# Fitting a minibinder to a PEP-CTERM protein

The most distinctive residue of this site is a proline, set in a loop rich in proline and glycine beside a patch of strands. The target is a PEP-CTERM protein-sorting domain-containing protein from Nostocales, and the binder is a helical minibinder of 66 residues. All structures and outcomes here are computed predictions, untested by experiment.

Target sequence: MLRSHIKWLIPAALAFGGFGLNVQSASAQATYDTYDFTANYKTSVQLQPFLPEQNIVRATITGESTDAPYGLTKFTSNTYGQTEARGDNTFTRFNSDPSTFGIQGEVLGDIYYGDGPNQLFGLANDSAEINPNEGTIKGGGTITITGGTGIFQNTTGKIDFTQEDRLGPPGAPTTDGNAILKFSLKTPRAVPEPTATTALVGVGVLGAGVLLRKHRRKAASN

Starting binder: MTNKEIAEKLLAELKEEVKNHPAYIILYDSLADQYKKFKDDGNDDEDELESIISAIKKLLKKLRSS

Predicted structure:
């Protein structure tokens, strides 16, 4: 919904072979920006039952960061979780997609955001182990990036993370902890709209029977 | 009381004490599932049932100590 103005008209850079040959020049539009960084988030985990007869819960994690770049100071993660015993410990697998556990439901997800225009969207596949003797919860996994907004429009990539929470007192409604997120992102670089001079050349070539201009629209706000 | 009756009583106590705590709820659910599987399989191994009871008691003891 927030991406309603991603449309681009066709921009092109033309290269002519000079002899009327039907030669297509390589496009410069296939370039990418890469974003590789690590950020620390303070986390809060909440669970709610979902399908108790199948041992399925929903988990919500919120995170806040003072060191995340690009304005990605907050996140919310929603997943389904299924638990198995490991001696005195438990091991829970989490996934945004309920089909992972053979159940029906909406596909959930992660959003990374802040006060600015930049957002990332992702699908989580992770796990955690509760160790009641240590009083800890240790976990981690991967978030697959499915898109974004602002500088992250059409971004792909992943986040690899670890998280460590403390159990806290019995009856606490959340478990609190810290997560280290390692972002590995690849974003297609926006290509400017063709200039009036380029459009005039394209019209002239079109009048000779050829239009080769690749066209992109640019969002006005950046 | 039979050991099955003891397990069911202790699981009810544990459920009340974990309340909405995210991690203790998961620990409770794991123990309740172990007992349910033991019962549904028609398992009559008293040593296995005593092991389940011991695990429930251990968690209750941790919750009740500050």
């Amino acid at each position: 919904m927030l991406r309603s103005h991603i449309k681009w008209l066709i921009p092109a850079a033309l290269a002519f072979g000079g002899f009327g040959l039907n030669v297509q020049s390589a496009s410069a539009q296939a370039t990418y920006d890469t974003y590789d960084f690590t950020a620390n988030y303070k986390t809060s985990v909440q669970l709610q039952p979902f399908l108790p007869e199948q041992n399925i819960v929903r988990a919500t994690i919120t995170g806040e960061s003072t060191d995340a770049p690009y304005g990605l100071t907050k996140f919310t993660s929603n997943t389904y979780g299924q638990t198995e015993a490991r001696g005195d410990n438990t091991f829970t697998r989490f996934n945004s997609d309920p089909s992972t556990f053979g159940i029906q439901g909406e596909v959930l997800g992660d959003i990374y955001y802040g006060d600015g225009p930049n957002q990332l969207f992702g699908l989580a596949n992770d796990s955690a182990e509760i160790n009641p003797n240590e009083g800890t919860i240790k976990g981690g996994g991967t978030i697959t990036i499915t898109g974004g907004t602002g500088i992250f429009q059409n971004t792909t990539g992943k986040i690899d993370f670890t998280q460590e929470d403390r159990l806290g007192p019995p009856g606490a409604p959340t478990t609190d902890g810290n997560a280290i997120l390692k972002f590995s992102l690849k974003t297609p670089r926006a290509v400017p709209e063709p200039t009036a001079t380029t459009a005039l050349v394209g019209v002239g070539v079109l009048g000779a029977g050829v239009l080769l201009r690749k066209h992109r629209r640019k969002a006005a706000s950046n | 009381m039979t050991n099955k009756e003891i397990a069911e009583k202790l699981l009810a106590e544990l459920k009340e004490e974990v309340k909405n705590h995210p991690a203790y709820i998961i620990l409770y659910d794991s123990l309740a599932d172990q007992y349910k599987k033991f019962k549904d399989d028609g398992n009559d191994d008293e040593d296995e049932l005593e092991s389940i009871i011991s695990a429930i008691k251990k968690l209750l003891k941790k919750l009740r100590s500050s």

That proline is the target's Pro170, initially touched by binder His21, Tyr24 and Leu63. Each design makes substitutions in the parent, meaning the best binder so far.

## Helix 2 and its neighbours

Q: Is binding gained or reduced with P22N and I26M?

A: Reduced, by prediction. In the parent's helix 2, Pro22 rests against target Leu47 and Pro173 through Thr175, while Ile26 meets target Leu47, Thr83, Thr90 and Ile130. The variant cannot be placed reliably. Trading a rigid ring for a polar amide may cost packing, but neither substitution is isolated.

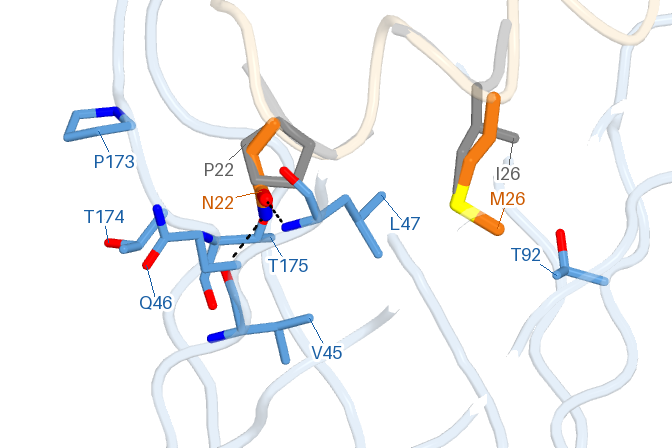
P22N and I26M, with old side chains gray, new ones orange, and target residues, including Leu47, Thr92 and Pro173, blue. Only one of the repeated predictions is pictured each time, with dashes for its possible hydrogen bonds; the discussion ignores those that don't recur across predictions.

Q: Is A32Y harmful or helpful to the complex?

A: Helpful, as modelled, and this design becomes the parent. Neither alanine nor tyrosine at this helix 2 position touches the target consistently. Binder Lys58 gains packing against target Asp88, but the contacts offer no direct explanation.

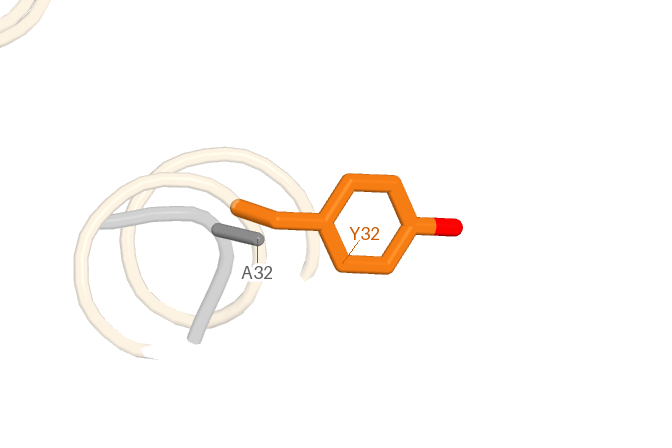
A32Y, with no target residue close enough to draw.

Q: Is the design with V18L and D33T worse at binding than the parent?

A: Yes, it is predicted to be far worse, with no dependable bound arrangement. The parent's Asp33, in helix 2, hydrogen-bonds to target Asn55, while its Val18, in helix 1, makes no lasting target contact. Threonine might forfeit that bond, or leucine might crowd the binder's own fold.

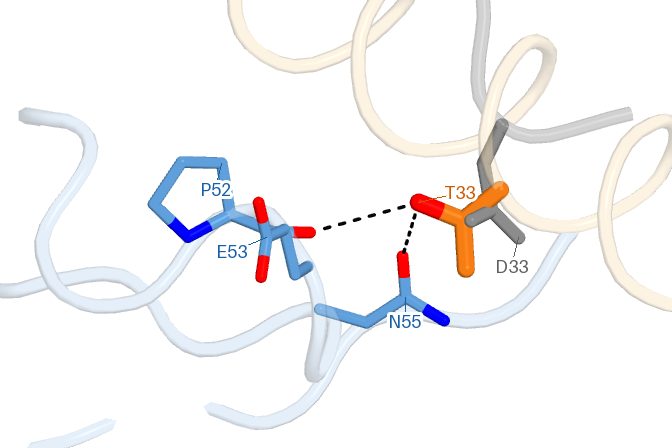
D33T beside target Pro52, Glu53 and Asn55.

Q: Can the design with P22L and K62F out-bind the parent?

A: No, it is expected to fall far short. Binder Pro22 loses the ring that lies against target Leu47 and Pro173, and binder Lys62, which grazes target Pro132 and Asn133 from helix 3, becomes aromatic. The new contacts are uncertain. Both proline replacements fare poorly, which suggests the ring matters, though each has a companion substitution.

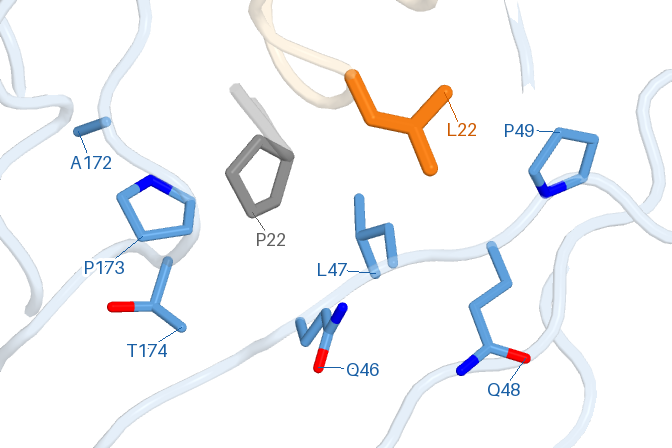
P22L near target Leu47, Pro49 and Pro173.

Q: Would L27Q and K58R hurt how this binder sticks?

A: Yes, they are predicted to hurt badly, leaving its placement unresolved. Binder Leu27, in helix 2, nestles among target Thr90, Ile130 and Pro132, a largely nonpolar setting that probably suits glutamine poorly. Binder Lys58, in helix 3, forms a salt bridge with target Asp88; arginine keeps the charge but changes the shape.

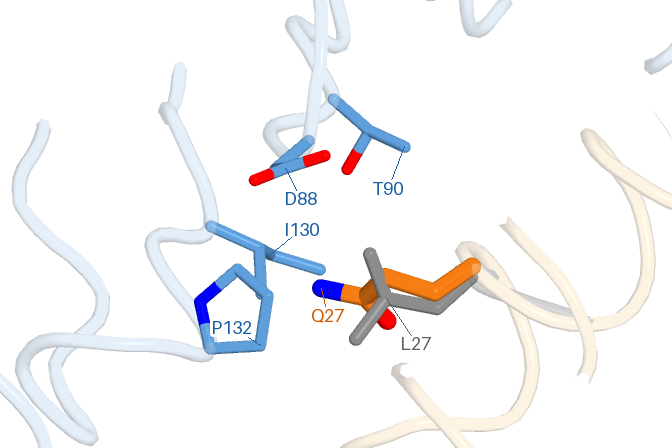
L27Q laid onto the parent's pose, beside target Asp88, Thr90, Ile130 and Pro132.

Q: Does the binder bind better with S30G and S66A?

A: No, far worse in the prediction, which yields no trustworthy complex. Binder Ser30, in helix 2, only brushes target Ala85 and Thr90, and the binder's terminal Ser66 skims target Pro170. Such light contacts do not explain so large a loss.

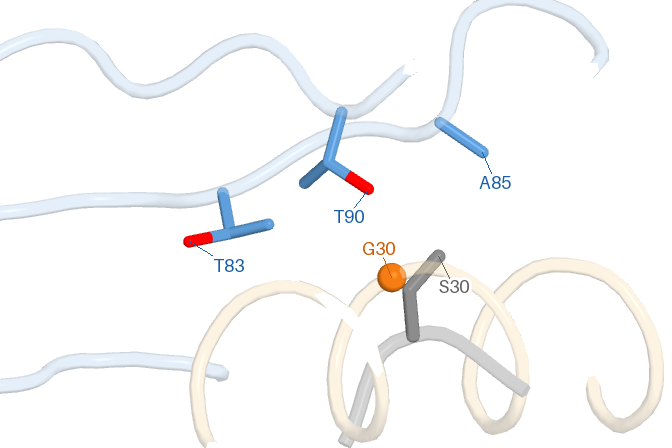
S30G beside target Thr83, Ala85 and Thr90.

Q: Is binding gained or reduced with N20W and D33L?

A: Greatly reduced, as computed, with no clear binding position. Tryptophan adds bulk to helix 1 where binder Asn20 just reaches target Ala172 and Pro173. Leucine's side chain cannot reproduce the hydrogen bond from binder Asp33 to target Asn55. Either change could be responsible.

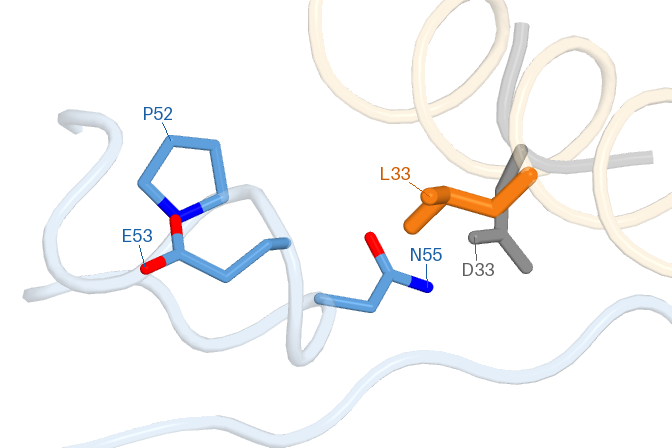
D33L beside target Pro52, Glu53 and Asn55.

## The target's proline-rich loop

Q: Are A23N and I26L harmful or helpful to the complex?

A: Very helpful, by prediction, and both carry forward. Binder Ala23, in helix 2, touches target Ile130 and Ile137; Asn23 instead hydrogen-bonds to the target backbone at Leu167, Pro169 and Gly171, and bonds backbone to backbone with target Ala172. Binder Leu26 keeps target Leu47 and Ile130, exchanging Thr83 and Thr90 for Val57.

The binder shifts as well. Its His21 switches its hydrogen bond from target Leu167 to Gly171, its Tyr24 bonds to the backbone of target Gly168, and its Lys15 forms a salt bridge with target Glu53. An amide plausibly suits the loop's exposed backbone, though this design cannot divide the credit.

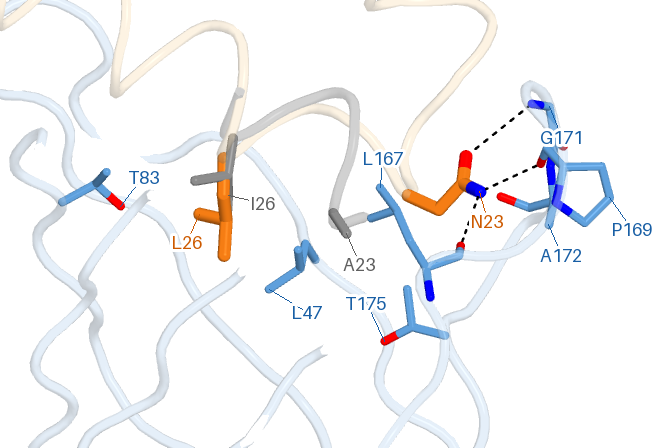
A23N and I26L with target Leu47, Leu167, Pro169, Gly171 and Ala172.

Q: Is the design with N20Y and Y24H worse at binding than the parent?

A: Yes, far worse, as modelled. Binder position 20 grazes target Gly171 either way. In helix 2, His24 retains target Pro170 but loses tyrosine's packing against target Leu167 and its bond to Gly168. Binder Asn23 also loses its bonds to target Gly171 and Ala172. Histidine may be too short to hold this loop.

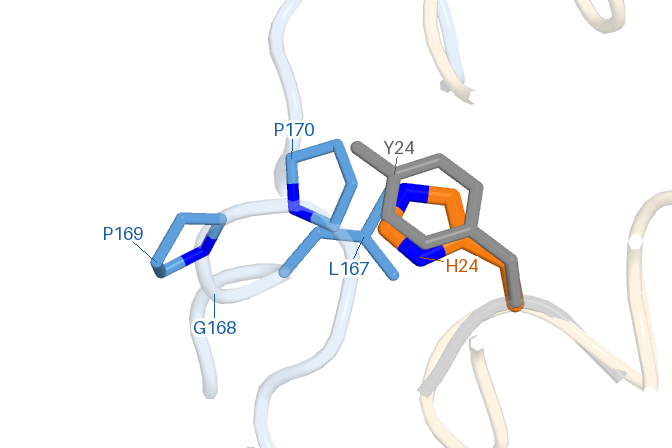
Y24H beside target Leu167, Gly168, Pro169 and Pro170.

## The strand surface and its rim

Q: Can the design with I25Q and Y32N out-bind the parent?

A: No, it is predicted to fall short. In helix 2, Ile25 lies against target Leu47 and Pro49, whereas Gln25 merely brushes target Pro49 and Val57. Binder Tyr32 by now packs against and hydrogen-bonds to target Glu53; Asn32 only skims target Asn55. Both losses may contribute.

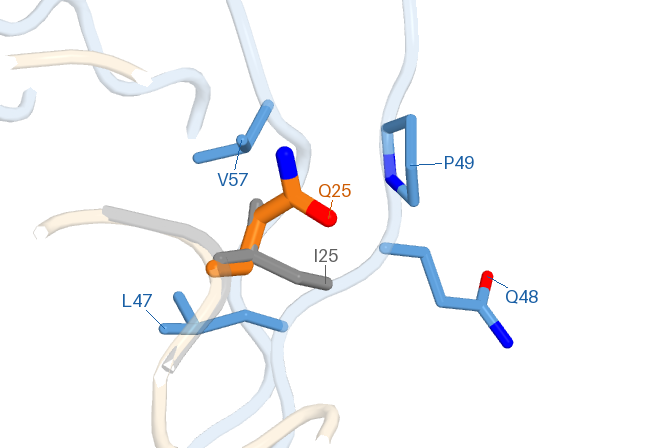
I25Q near target Leu47, Pro49 and Val57.

Q: Would L27Y and Y32R hurt how this binder sticks?

A: Yes, severe harm is expected, and no reliable complex emerges. Tyrosine may be too bulky where binder Leu27 fits against target Ile130 and Pro132. Arginine could in principle pair with target Glu53, but it removes the ring already resting there.

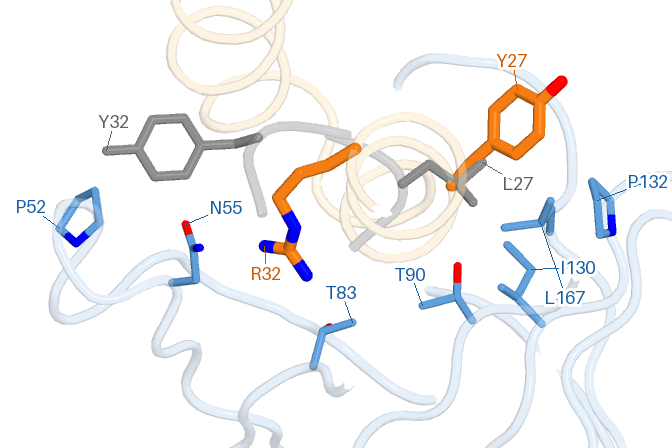
L27Y and Y32R with target Pro52, Asn55, Ile130 and Pro132.

Q: Does the binder bind better with S30G and A55K?

A: Yes, predicted binding improves, making this the new parent. Binder Gly30 gives up serine's hydrogen bond to target Thr90, leaving faint contacts. In helix 3, Lys55 forms a salt bridge with target Asp88, where alanine has no stable contact, and binder Leu27 gains target Leu167. The charge pair is a plausible cause, since S30G also appears in a much poorer design, although on a different parent.

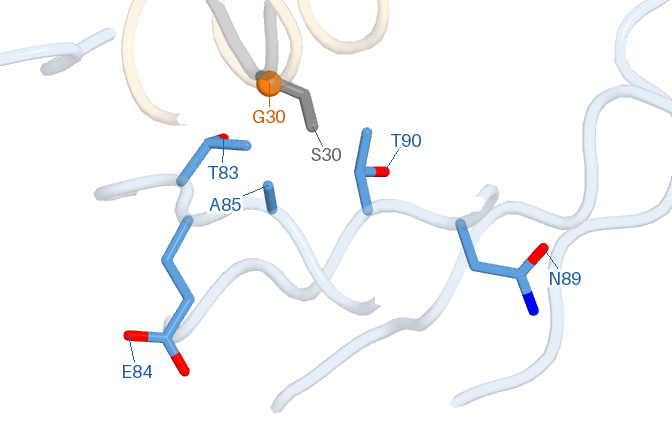
S30G near target Thr83, Glu84, Ala85 and Thr90.

## Where loop and strands meet

Q: Is binding gained or reduced with N20I?

A: Neither; computed binding is about unchanged, and the parent stays. Asparagine and isoleucine alike scarcely reach target Gly171, which may explain the tolerance. Binder Lys62 loses contact with target Pro170 at no evident cost.

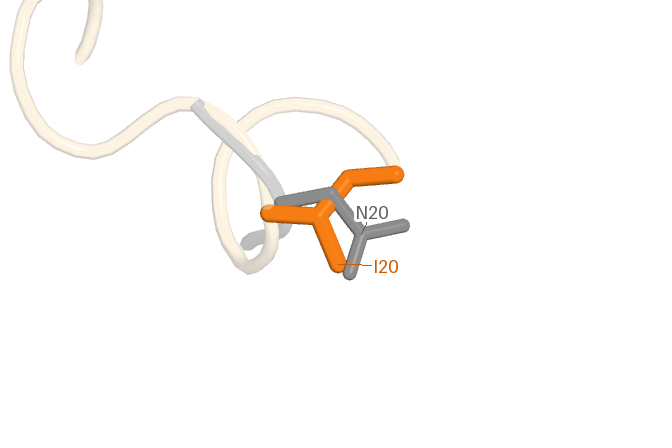
N20I, with no target residue near enough to show.

Q: Are H21L and L26E harmful or helpful to the complex?

A: Harmful, by prediction. In the loop before helix 2, Leu21 still touches target Pro170 and Gly171 but lacks histidine's hydrogen bond. Binder Glu26 bonds to target Thr92 and loses Val57, placing a probably unwelcome charge beside target Leu47 and Ile130. Binder Asn23 and Tyr24 lose their bonds to target Ala172 and Gly168, respectively.

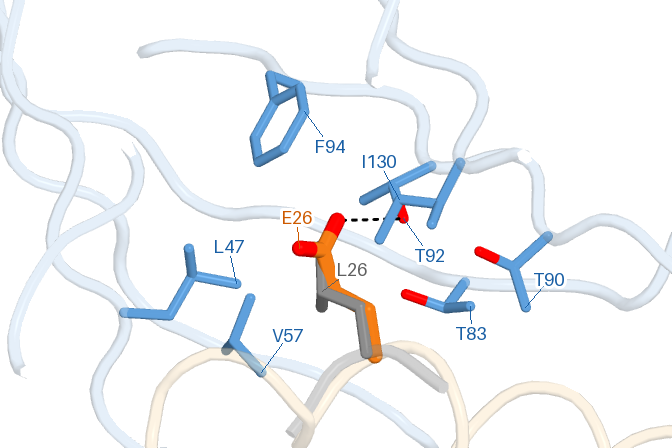
L26E among target Leu47, Val57, Thr92, Phe94 and Ile130.

Q: Is the design with L26M and S66M worse at binding than the parent?

A: No, it is modelled as roughly equivalent, so the parent stays. Binder Met26 keeps target Leu47 and Ile130, trading Val57 for Thr92 and Phe94, which suggests this pocket accepts different nonpolar shapes. Binder positions 62 and 66 both lose contact with target Pro170.

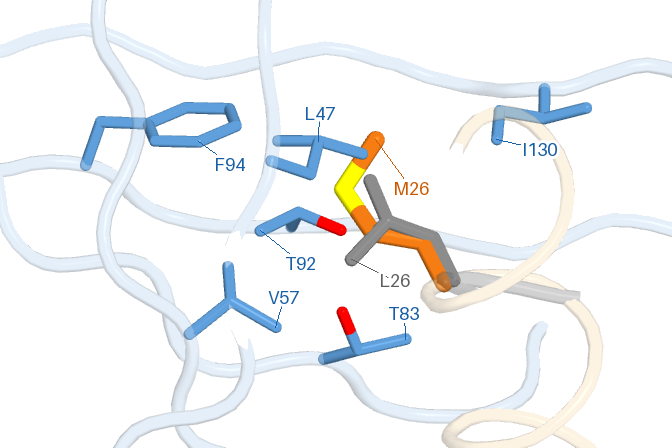
L26M among target Leu47, Val57, Thr92, Phe94 and Ile130.

Q: Can the N23V design out-bind the parent?

A: No, its predicted binding falls far short. Binder Val23 touches target Thr174 and Thr175, and asparagine's hydrogen bonds to the loop are gone. Binder His21 and Leu27 also lose packing against target Gly171 and Leu167, respectively. This lone substitution isolates Asn23 as important, most likely for its amide.

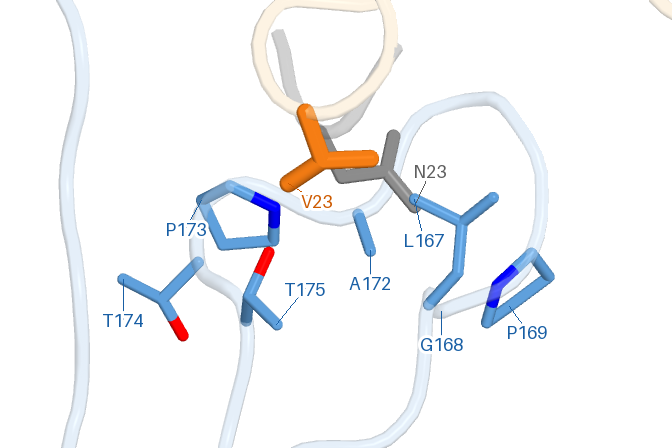
N23V beside target Leu167, Pro169, Ala172, Thr174 and Thr175.

## The whole interface

The best design carries A23N, I26L, S30G, A32Y and A55K. It is predicted to bind far better than the start, with a confidently modelled interface.

Best binder: MTNKEIAEKLLAELKEEVKNHPNYILLYDGLYDQYKKFKDDGNDDEDELESIISKIKKLLKKLRSS

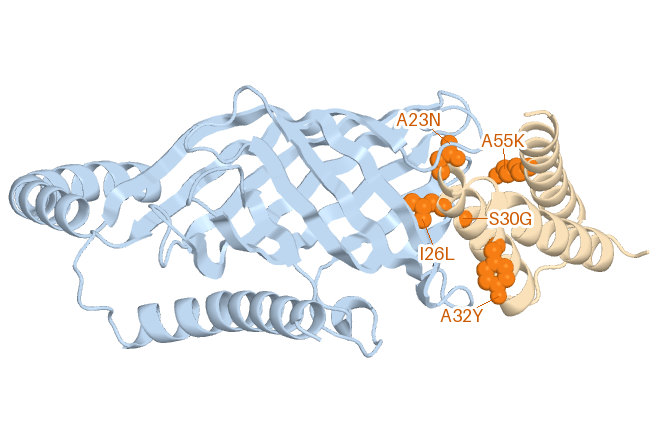
The final complex, with the target pale blue, the binder pale orange, and side chains that differ from the start as orange spheres.

The predictions favor a binder that hydrogen-bonds to the backbone of the target's loop from Leu167 to Ala172. Asparagine at binder position 23 has the clearest support, flanked by histidine at 21, proline at 22 and tyrosine at 24. They also favor nonpolar, nonaromatic side chains at binder positions 25 to 27, covering target Leu47, Pro49, Val57, Ile130 and Pro132. At the rim, they favor binder Tyr32 and, less certainly, binder Asp33 and a lysine at 55 facing target Asp88.

The clearest thing to avoid is valine at binder position 23. Paired substitutions also argue, more tentatively, against shortening the binder's Tyr24, placing charge at 26, or putting glutamine at 25 or 27 or tyrosine at 27.